The target is a STAS domain-containing protein from Pseudomonadota, possibly a single domain of a longer chain. Its binding site is mostly helical, with contributions from loops, and mixes hydrophobic side chains with polar and charged ones.

The target sequence is: MLVLPSKLTHDEAPACMRMLQQGLTGQADTSTVVDASALAQFDSSALAVLLECRRESSALGRGFAVKGLSPRLRELAALYGIAGLLPAAP

The starting design is an 87-residue minibinder with the sequence: MKRYTVVVLELTDEGEWDVLGKVSFDSLDEVLEYVREVYEKYKNSGKEHAIFIIDMESGRAIVVFFKDGNADVEDIIKKIKEKLELN

The two are predicted to dock like this:
Amino acid sequence: MLVLPSKLTHDEAPACMRMLQQGLTGQADTSTVVDASALAQFDSSALAVLLECRRESSALGRGFAVKGLSPRLRELAALYGIAGLLPAAP
Amino acid sequence: MKRYTVVVLELTDEGEWDVLGKVSFDSLDEVLEYVREVYEKYKNSGKEHAIFIIDMESGRAIVVFFKDGNADVEDIIKKIKEKLELN
């Protein structure tokens, strides 16, 4: 399971993406789960990072889900029309 | 459903990002034309703006930010192309 930091704005996005990419290469899982429960400070870069992680998971033949996405980020994902790309973890 | 979704955002005085609009297009050329229009509309507004773009087909996305001409529109266009033009 991959874990997002508490702050993920455009300043942190490149480093966060590198961390997630490294986490993907360390596991042979059939599914990627990203834990967003600690994420408190963000901009739309957080959604872009999650979408990139989804794309890379798909390239590895893995499922993708997000755990603990804040109500505000869920609202933004719905407004952007991308909620279906960021499904909640079971 | 159209291939590209573009969302325009504005940073409020309270530090929140408001969605100003969402538009979808079938081609990257249309996206880039719209980005130029948005840049021209808001570049002198005194407020920070962001443009979120997602290619629904590939899942590639990019966010670009600008305030008061602090970023050149041609650099913004270049970044979008570099992220999304990978056919």
């Amino acid at each position: 399971m991959l874990v997002l930091p508490s702050k993920l704005t455009h300043d942190e996005a490149p480093a966060c993406m590198r961390m997630l990419q490294q986490g993907l290469t360390g596991q042979a899982d059939t599914s990627t789960v990203v834990d967003a429960s600690a994420l408190a400070q963000f901009d739309s870069s957080a959604l872009a990072v999650l979408l990139e992680c989804r794309r890379e998971s798909s390239a590895l033949g893995r499922g993708f889900a997000v755990k603990g996405l804040s109500p505000r980020l869920r609202e933004l994902a719905a407004l952007y029309g991308i909620a279906g790309l960021l499904p909640a973890a079971p | 459903m159209k291939r590209y979704t573009v969302v325009v955002l504005e940073l409020t005085d309270e530090g929140e990002w408001d969605v100003l609009g969402k538009v979808s297009f079938d081609s990257l050329d249309e996206v880039l034309e719209y980005v130029r229009e948005v840049y021209e509309k808001y570049k002198n507004s005194g407020k920070e703006h962001a443009i979120f773009i997602i290619d629904m087909e590939s899942g590639r996305a990019i966010v670009v930010f600008f305030k008061d001409g602090n970023a050149d529109v041609e650099d913004i266009i270049k970044k979008i192309k570099e992220k999304l033009e990978l056919n």

On the target, the site includes the nonpolar A48, L51, L79, I82 and L85, the aromatic Y80, the polar H10, S44 and S45, and the charged D43, E52, R55 and R72. The binder meets it mainly with side chains from four β-strands. Each variant makes one replacement in the binder and is compared with the current lead, initially the starting design. All structures and binding outcomes described here are computational predictions rather than measurements.

The first variant, K83R, alters a lysine in the binder's second helix that forms a salt bridge with target E52. The replacement is predicted to be neutral and is not kept. Arginine preserves the bridge but also lies near the like charge of target R55, so it appears to offer no net advantage.

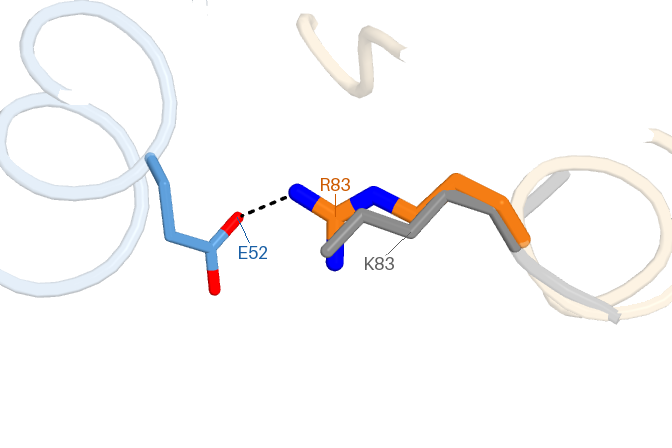
Binder replacement K83R beside target E52, with the old side chain in gray, the new one in orange and the target in blue. The close-ups each come from a single predicted structure, whose polar contacts are dashed; only those that persist from model to model count as bonds in the text.

On the first strand, L9V shortens a leucine that only grazes target S44 and Y80. This variant scores below the current lead. Valine rests against Y80, while binder M56 loses its contact with target I82, but these changes do not clearly explain the result.

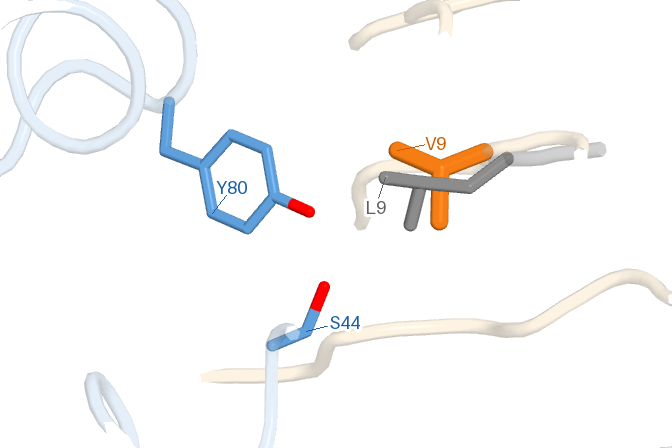
L9V, shown with target S44 and Y80.

F65L removes an aromatic ring on the fourth strand that lies against target H10 and D43. It is predicted to weaken binding. Leucine keeps the contact with H10 but not with D43, suggesting that the flat phenyl ring spans the two residues better than a smaller, branched side chain.

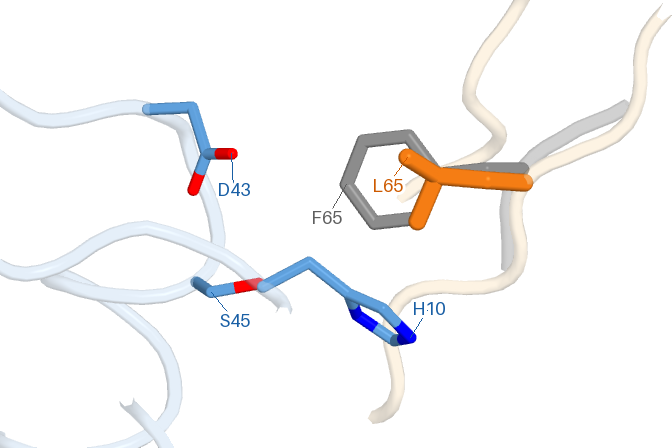
F65L, shown with target H10, D43 and S45.

L9D places a carboxylate where the binder's leucine makes only marginal contact with target S44 and Y80. The predicted effect is positive, and the variant becomes the current lead. Aspartate both touches Y80 and forms a hydrogen bond with it. Elsewhere, binder V63 gains a contact with target S45, and binder M56 loses target I82. Since L9V also gains Y80 packing and loses the I82 contact, the hydrogen bond is the likeliest source of the benefit.

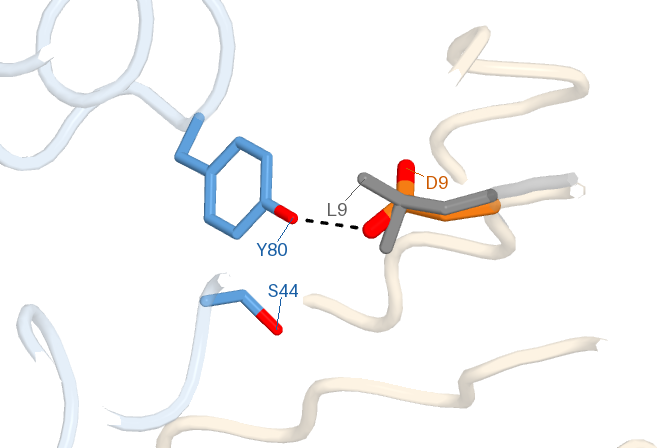
L9D alongside target S44 and Y80.

K22E reverses the charge of a second-strand lysine that lies against target Y80. Binding is predicted to weaken greatly. Glutamate gives up that contact and only brushes target L79. Lost packing may be compounded by chemistry: in the starting design the lysine hydrogen-bonds to the L79 backbone, and a carboxylate cannot donate such a bond to a carbonyl oxygen.

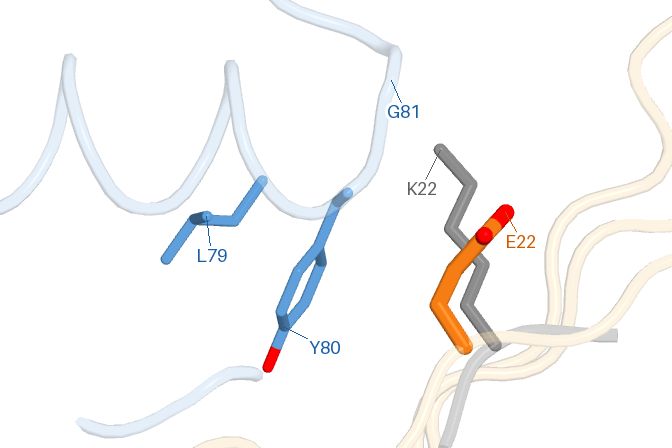
K22E, with target L79, Y80 and G81.

On the third strand, A50D replaces an alanine that has no persistent contact with the target. The variant scores above the current lead and takes its place, carrying L9D with it. The new aspartate forms a hydrogen bond with target S44. A short acceptor suits a serine neighbor, and here it seems to add an interaction without sacrificing another.

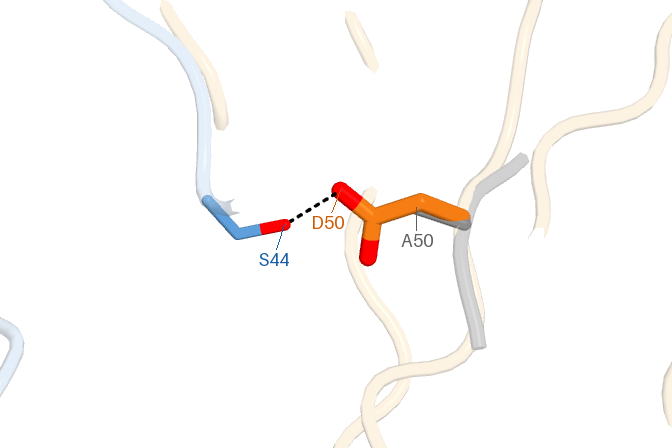
A50D next to target S44.

V7F enlarges a first-strand valine that sits against target Y80. This replacement is predicted to be strongly deleterious. Phenylalanine reaches both L79 and Y80 of the target, and binder F52 gains target S44. However, binder W17 loses a backbone hydrogen bond to target R72, while binder K22 and I54 part from target Y80 and L51, respectively. Such scattered losses suggest that the ring is too bulky and shifts the binder on the site.

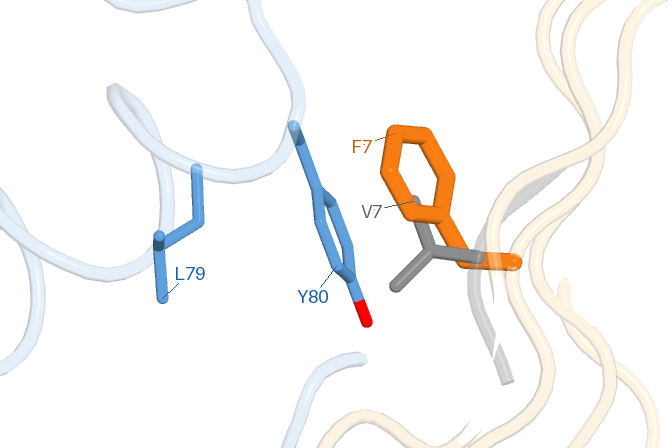
V7F, shown with target L79 and Y80.

K22L puts a purely hydrophobic side chain in place of the lysine resting on target Y80. The predicted effect is negative. Leucine still touches Y80, so packing alone does not account for the lysine's value. Its positive charge or its ability to donate hydrogen bonds probably matters too, consistent with the larger penalty for glutamate.

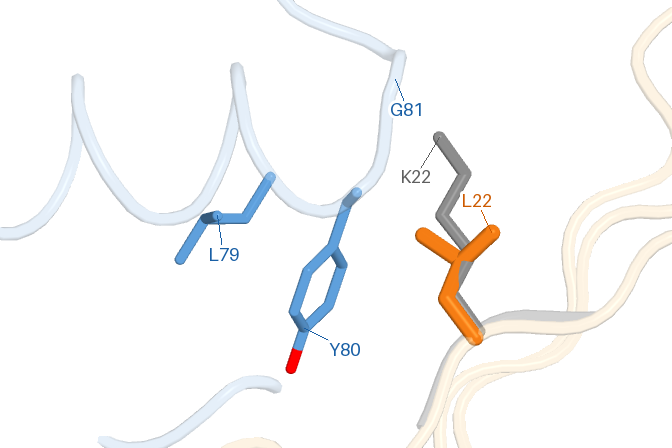
K22L alongside target L79, Y80 and G81.

F65H exchanges the phenyl ring that contacts target H10 and D43 for a smaller, polar one. The variant scores below the current lead. Histidine retains only H10; meanwhile binder F52 gains target S44, and binder D50 comes close to the like charge of target D43. Lost packing and added repulsion may both contribute, and aromatic character alone appears insufficient.

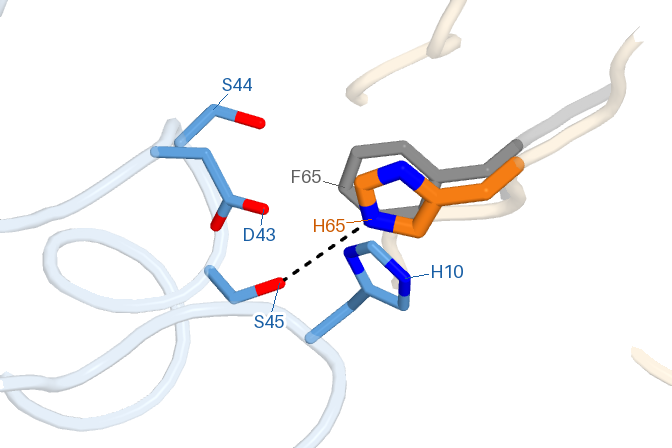
F65H, with target H10, D43, S44 and S45.

I54V trims one carbon from a third-strand isoleucine in contact with target L51 and I82. Predicted binding is essentially unchanged, and the current lead stands. Valine scarcely reaches either residue, but binder F52 now meets I82, which may compensate within this hydrophobic patch.

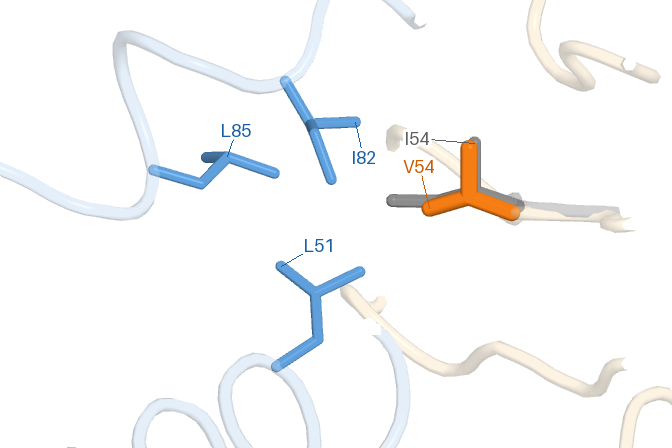
I54V beside target L51, I82 and L85.

On the second strand, W17Y replaces a tryptophan that lies against target D43 and makes a backbone hydrogen bond with target R72. It is predicted to weaken binding. Tyrosine keeps the D43 contact, but the bond to R72 disappears. Because that bond involves the backbone, the larger indole may act indirectly, by holding this part of the strand in position.

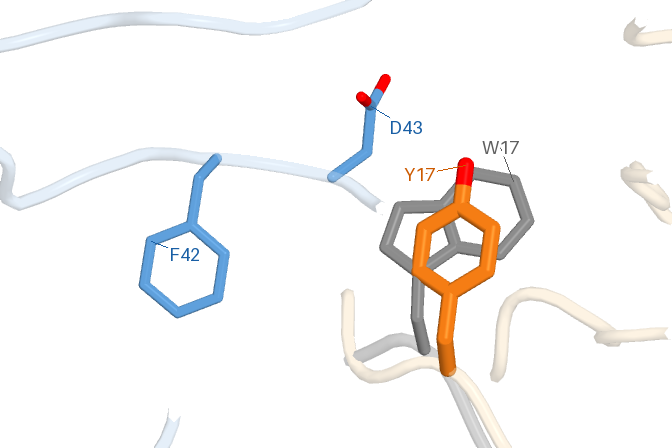
W17Y, shown with target F42 and D43.

D9N converts the aspartate that hydrogen-bonds to target Y80 into its uncharged amide. The change is predicted to be neutral, so aspartate stays. Asparagine maintains the bond, although binder K22 and V63 lose their respective contacts with target Y80 and S45. Taken with leucine and valine at this position, the result suggests that hydrogen bonding matters more than negative charge.

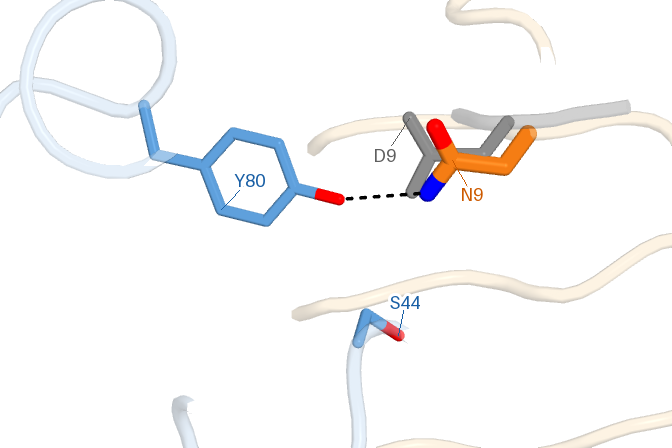
D9N next to target S44 and Y80.

F65W introduces a larger ring system where phenylalanine touches target H10 and D43. Its predicted effect is negative. As with histidine, only the H10 contact survives, binder D50 approaches target D43, and binder F52 gains target S44. Binder V63 also loses target S45. With both a smaller and a larger ring disfavored, the position seems to depend on a close match of shape.

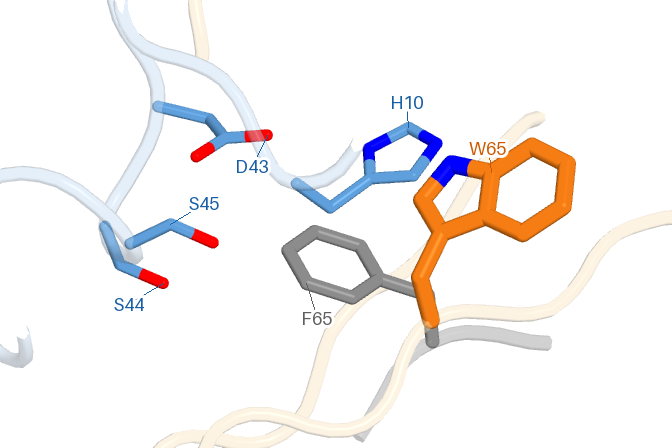
F65W alongside target H10, D43, S44 and S45.

G59T adds a side chain on the fourth strand, where glycine makes only glancing contact with target L51 and R55. This replacement is predicted to strengthen binding, and it joins L9D and A50D in the current lead. Threonine settles against target R55 and L85, while binder F52 loses a contact with target L51. Filling space that glycine leaves empty plausibly outweighs that loss.

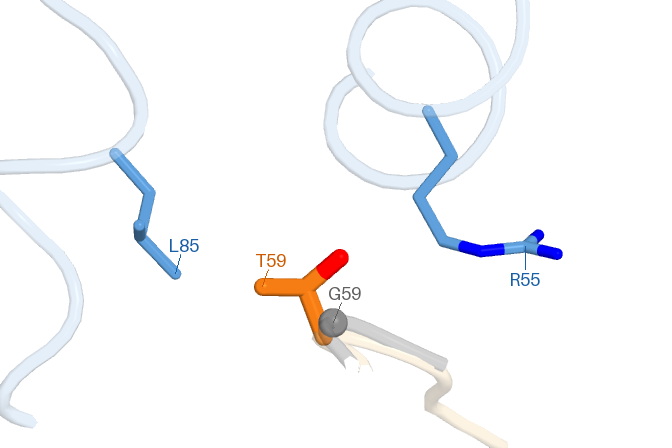
G59T, with target R55 and L85.

T59D then gives a negative charge to the position touching target R55 and L85. The variant scores below the current lead. Aspartate keeps both contacts and adds a salt bridge with target R54, but binder D9 no longer packs against target Y80. The cause is uncertain: that loss, or the cost of removing water from a carboxylate beside a leucine, may exceed the value of the bridge.

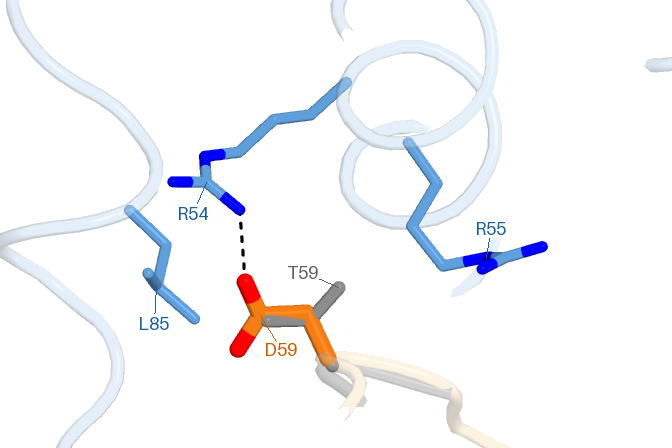
T59D beside target R54, R55 and L85.

F65R substitutes a long, cationic side chain for the ring lying on target H10 and D43. It is predicted to be deleterious. Arginine touches H10 and forms a salt bridge with D43, and binder V63 gains packing and a backbone hydrogen bond with H10. Against this, binder D50 loses its bond to target S44 and nears D43, binder W17 loses its bond to target R72, and binder D9 loses packing with target Y80. The new ion pair apparently comes at the expense of the wider interface.

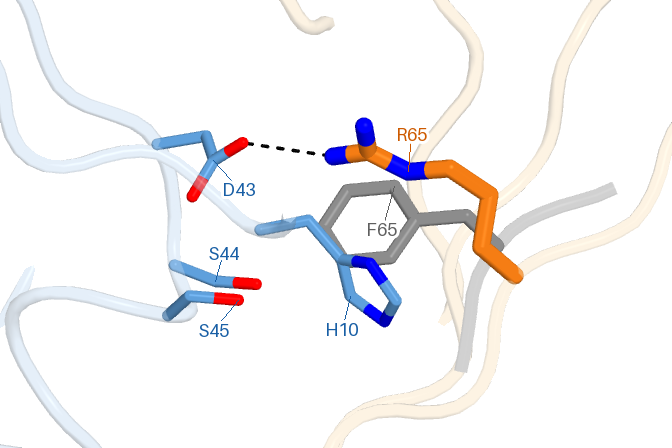
F65R, shown with target H10, D43, S44 and S45.

K22R conserves the charge of a lysine that, in the current lead, contacts target Y80 and hydrogen-bonds to the backbone of target L79. The variant scores about level with the lead, and lysine is retained. Arginine reproduces both interactions, supporting the inference that this position suits a long, positively charged hydrogen-bond donor.

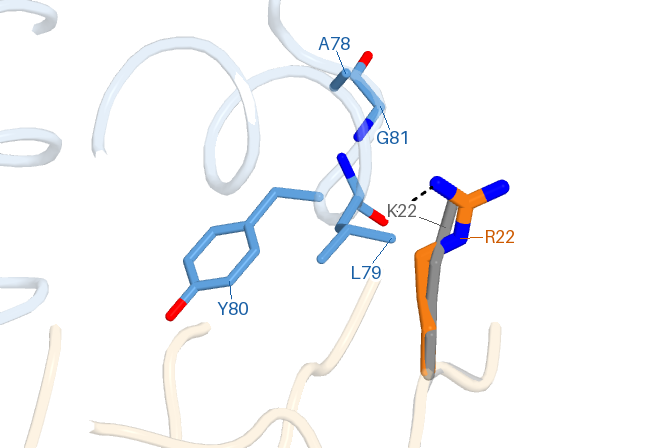
K22R, with target A78, L79, Y80 and G81.

I62M changes a fourth-strand isoleucine that makes no lasting contact with the target. It has no appreciable predicted effect and is not carried forward. Methionine does not engage the target either, probably because this side chain points away from the site.

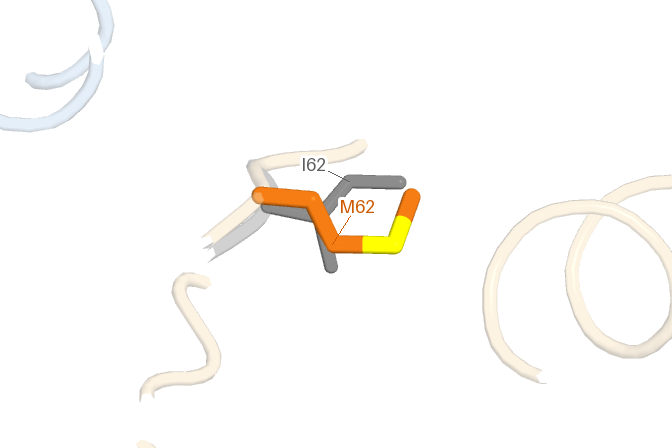
I62M, with no target residue near enough to be drawn.

In a binder loop, S58T adds a methyl group to a serine that only skims target R55. The replacement is predicted to be neutral, and serine remains. Threonine makes the same marginal contact, so the added bulk seems to find little to engage.

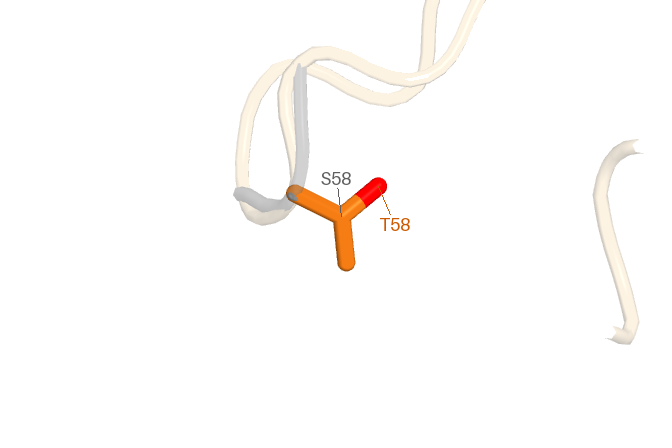
S58T, with no target residue close enough to appear.

The best design overall combines L9D, A50D and G59T. It scores far above the starting design, and its interface is predicted with confidence.

Its sequence is: MKRYTVVVDELTDEGEWDVLGKVSFDSLDEVLEYVREVYEKYKNSGKEHDIFIIDMESTRAIVVFFKDGNADVEDIIKKIKEKLELN

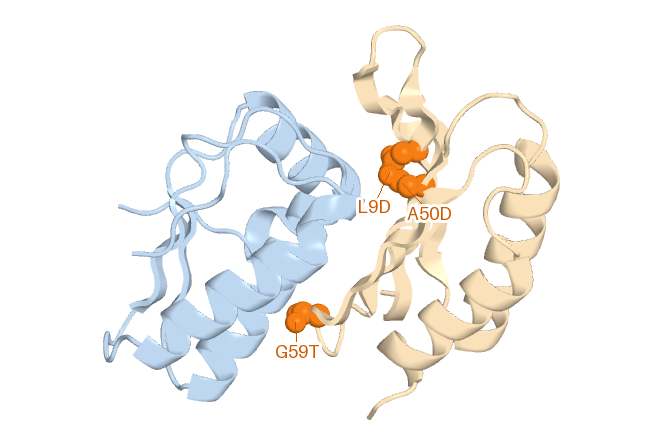
The whole final complex, with the target in pale blue, the binder in pale orange and the side chains from L9D, A50D and G59T as orange spheres.

Taken together, the predictions favor a binder that surrounds target Y80 with complementary side chains: a compact valine at binder position 7, a short hydrogen-bonding aspartate or asparagine at 9, and a lysine or arginine at 22 that also reaches the backbone of target L79. Around target H10, D43 and S44, they favor phenylalanine at binder position 65, tryptophan at 17 and aspartate at 50. Binder F52 and I54 cover the hydrophobic patch of target L47, A48, L51 and I82, with valine tolerated at 54. A small, uncharged threonine at binder position 59 extends the interface to target L85, and either lysine or arginine at 83 pairs with target E52.

The predictions most strongly disfavor a bulky ring at binder position 7 and a negative charge at 22. They also argue against aliphatic side chains at 9 or 22, tyrosine at 17, and every tested alternative to phenylalanine at 65. New salt bridges from positions 59 and 65 come with weaker predicted binding, so the favored additions are modest side chains that supply a hydrogen bond or fill a gap while leaving the main contacts in place.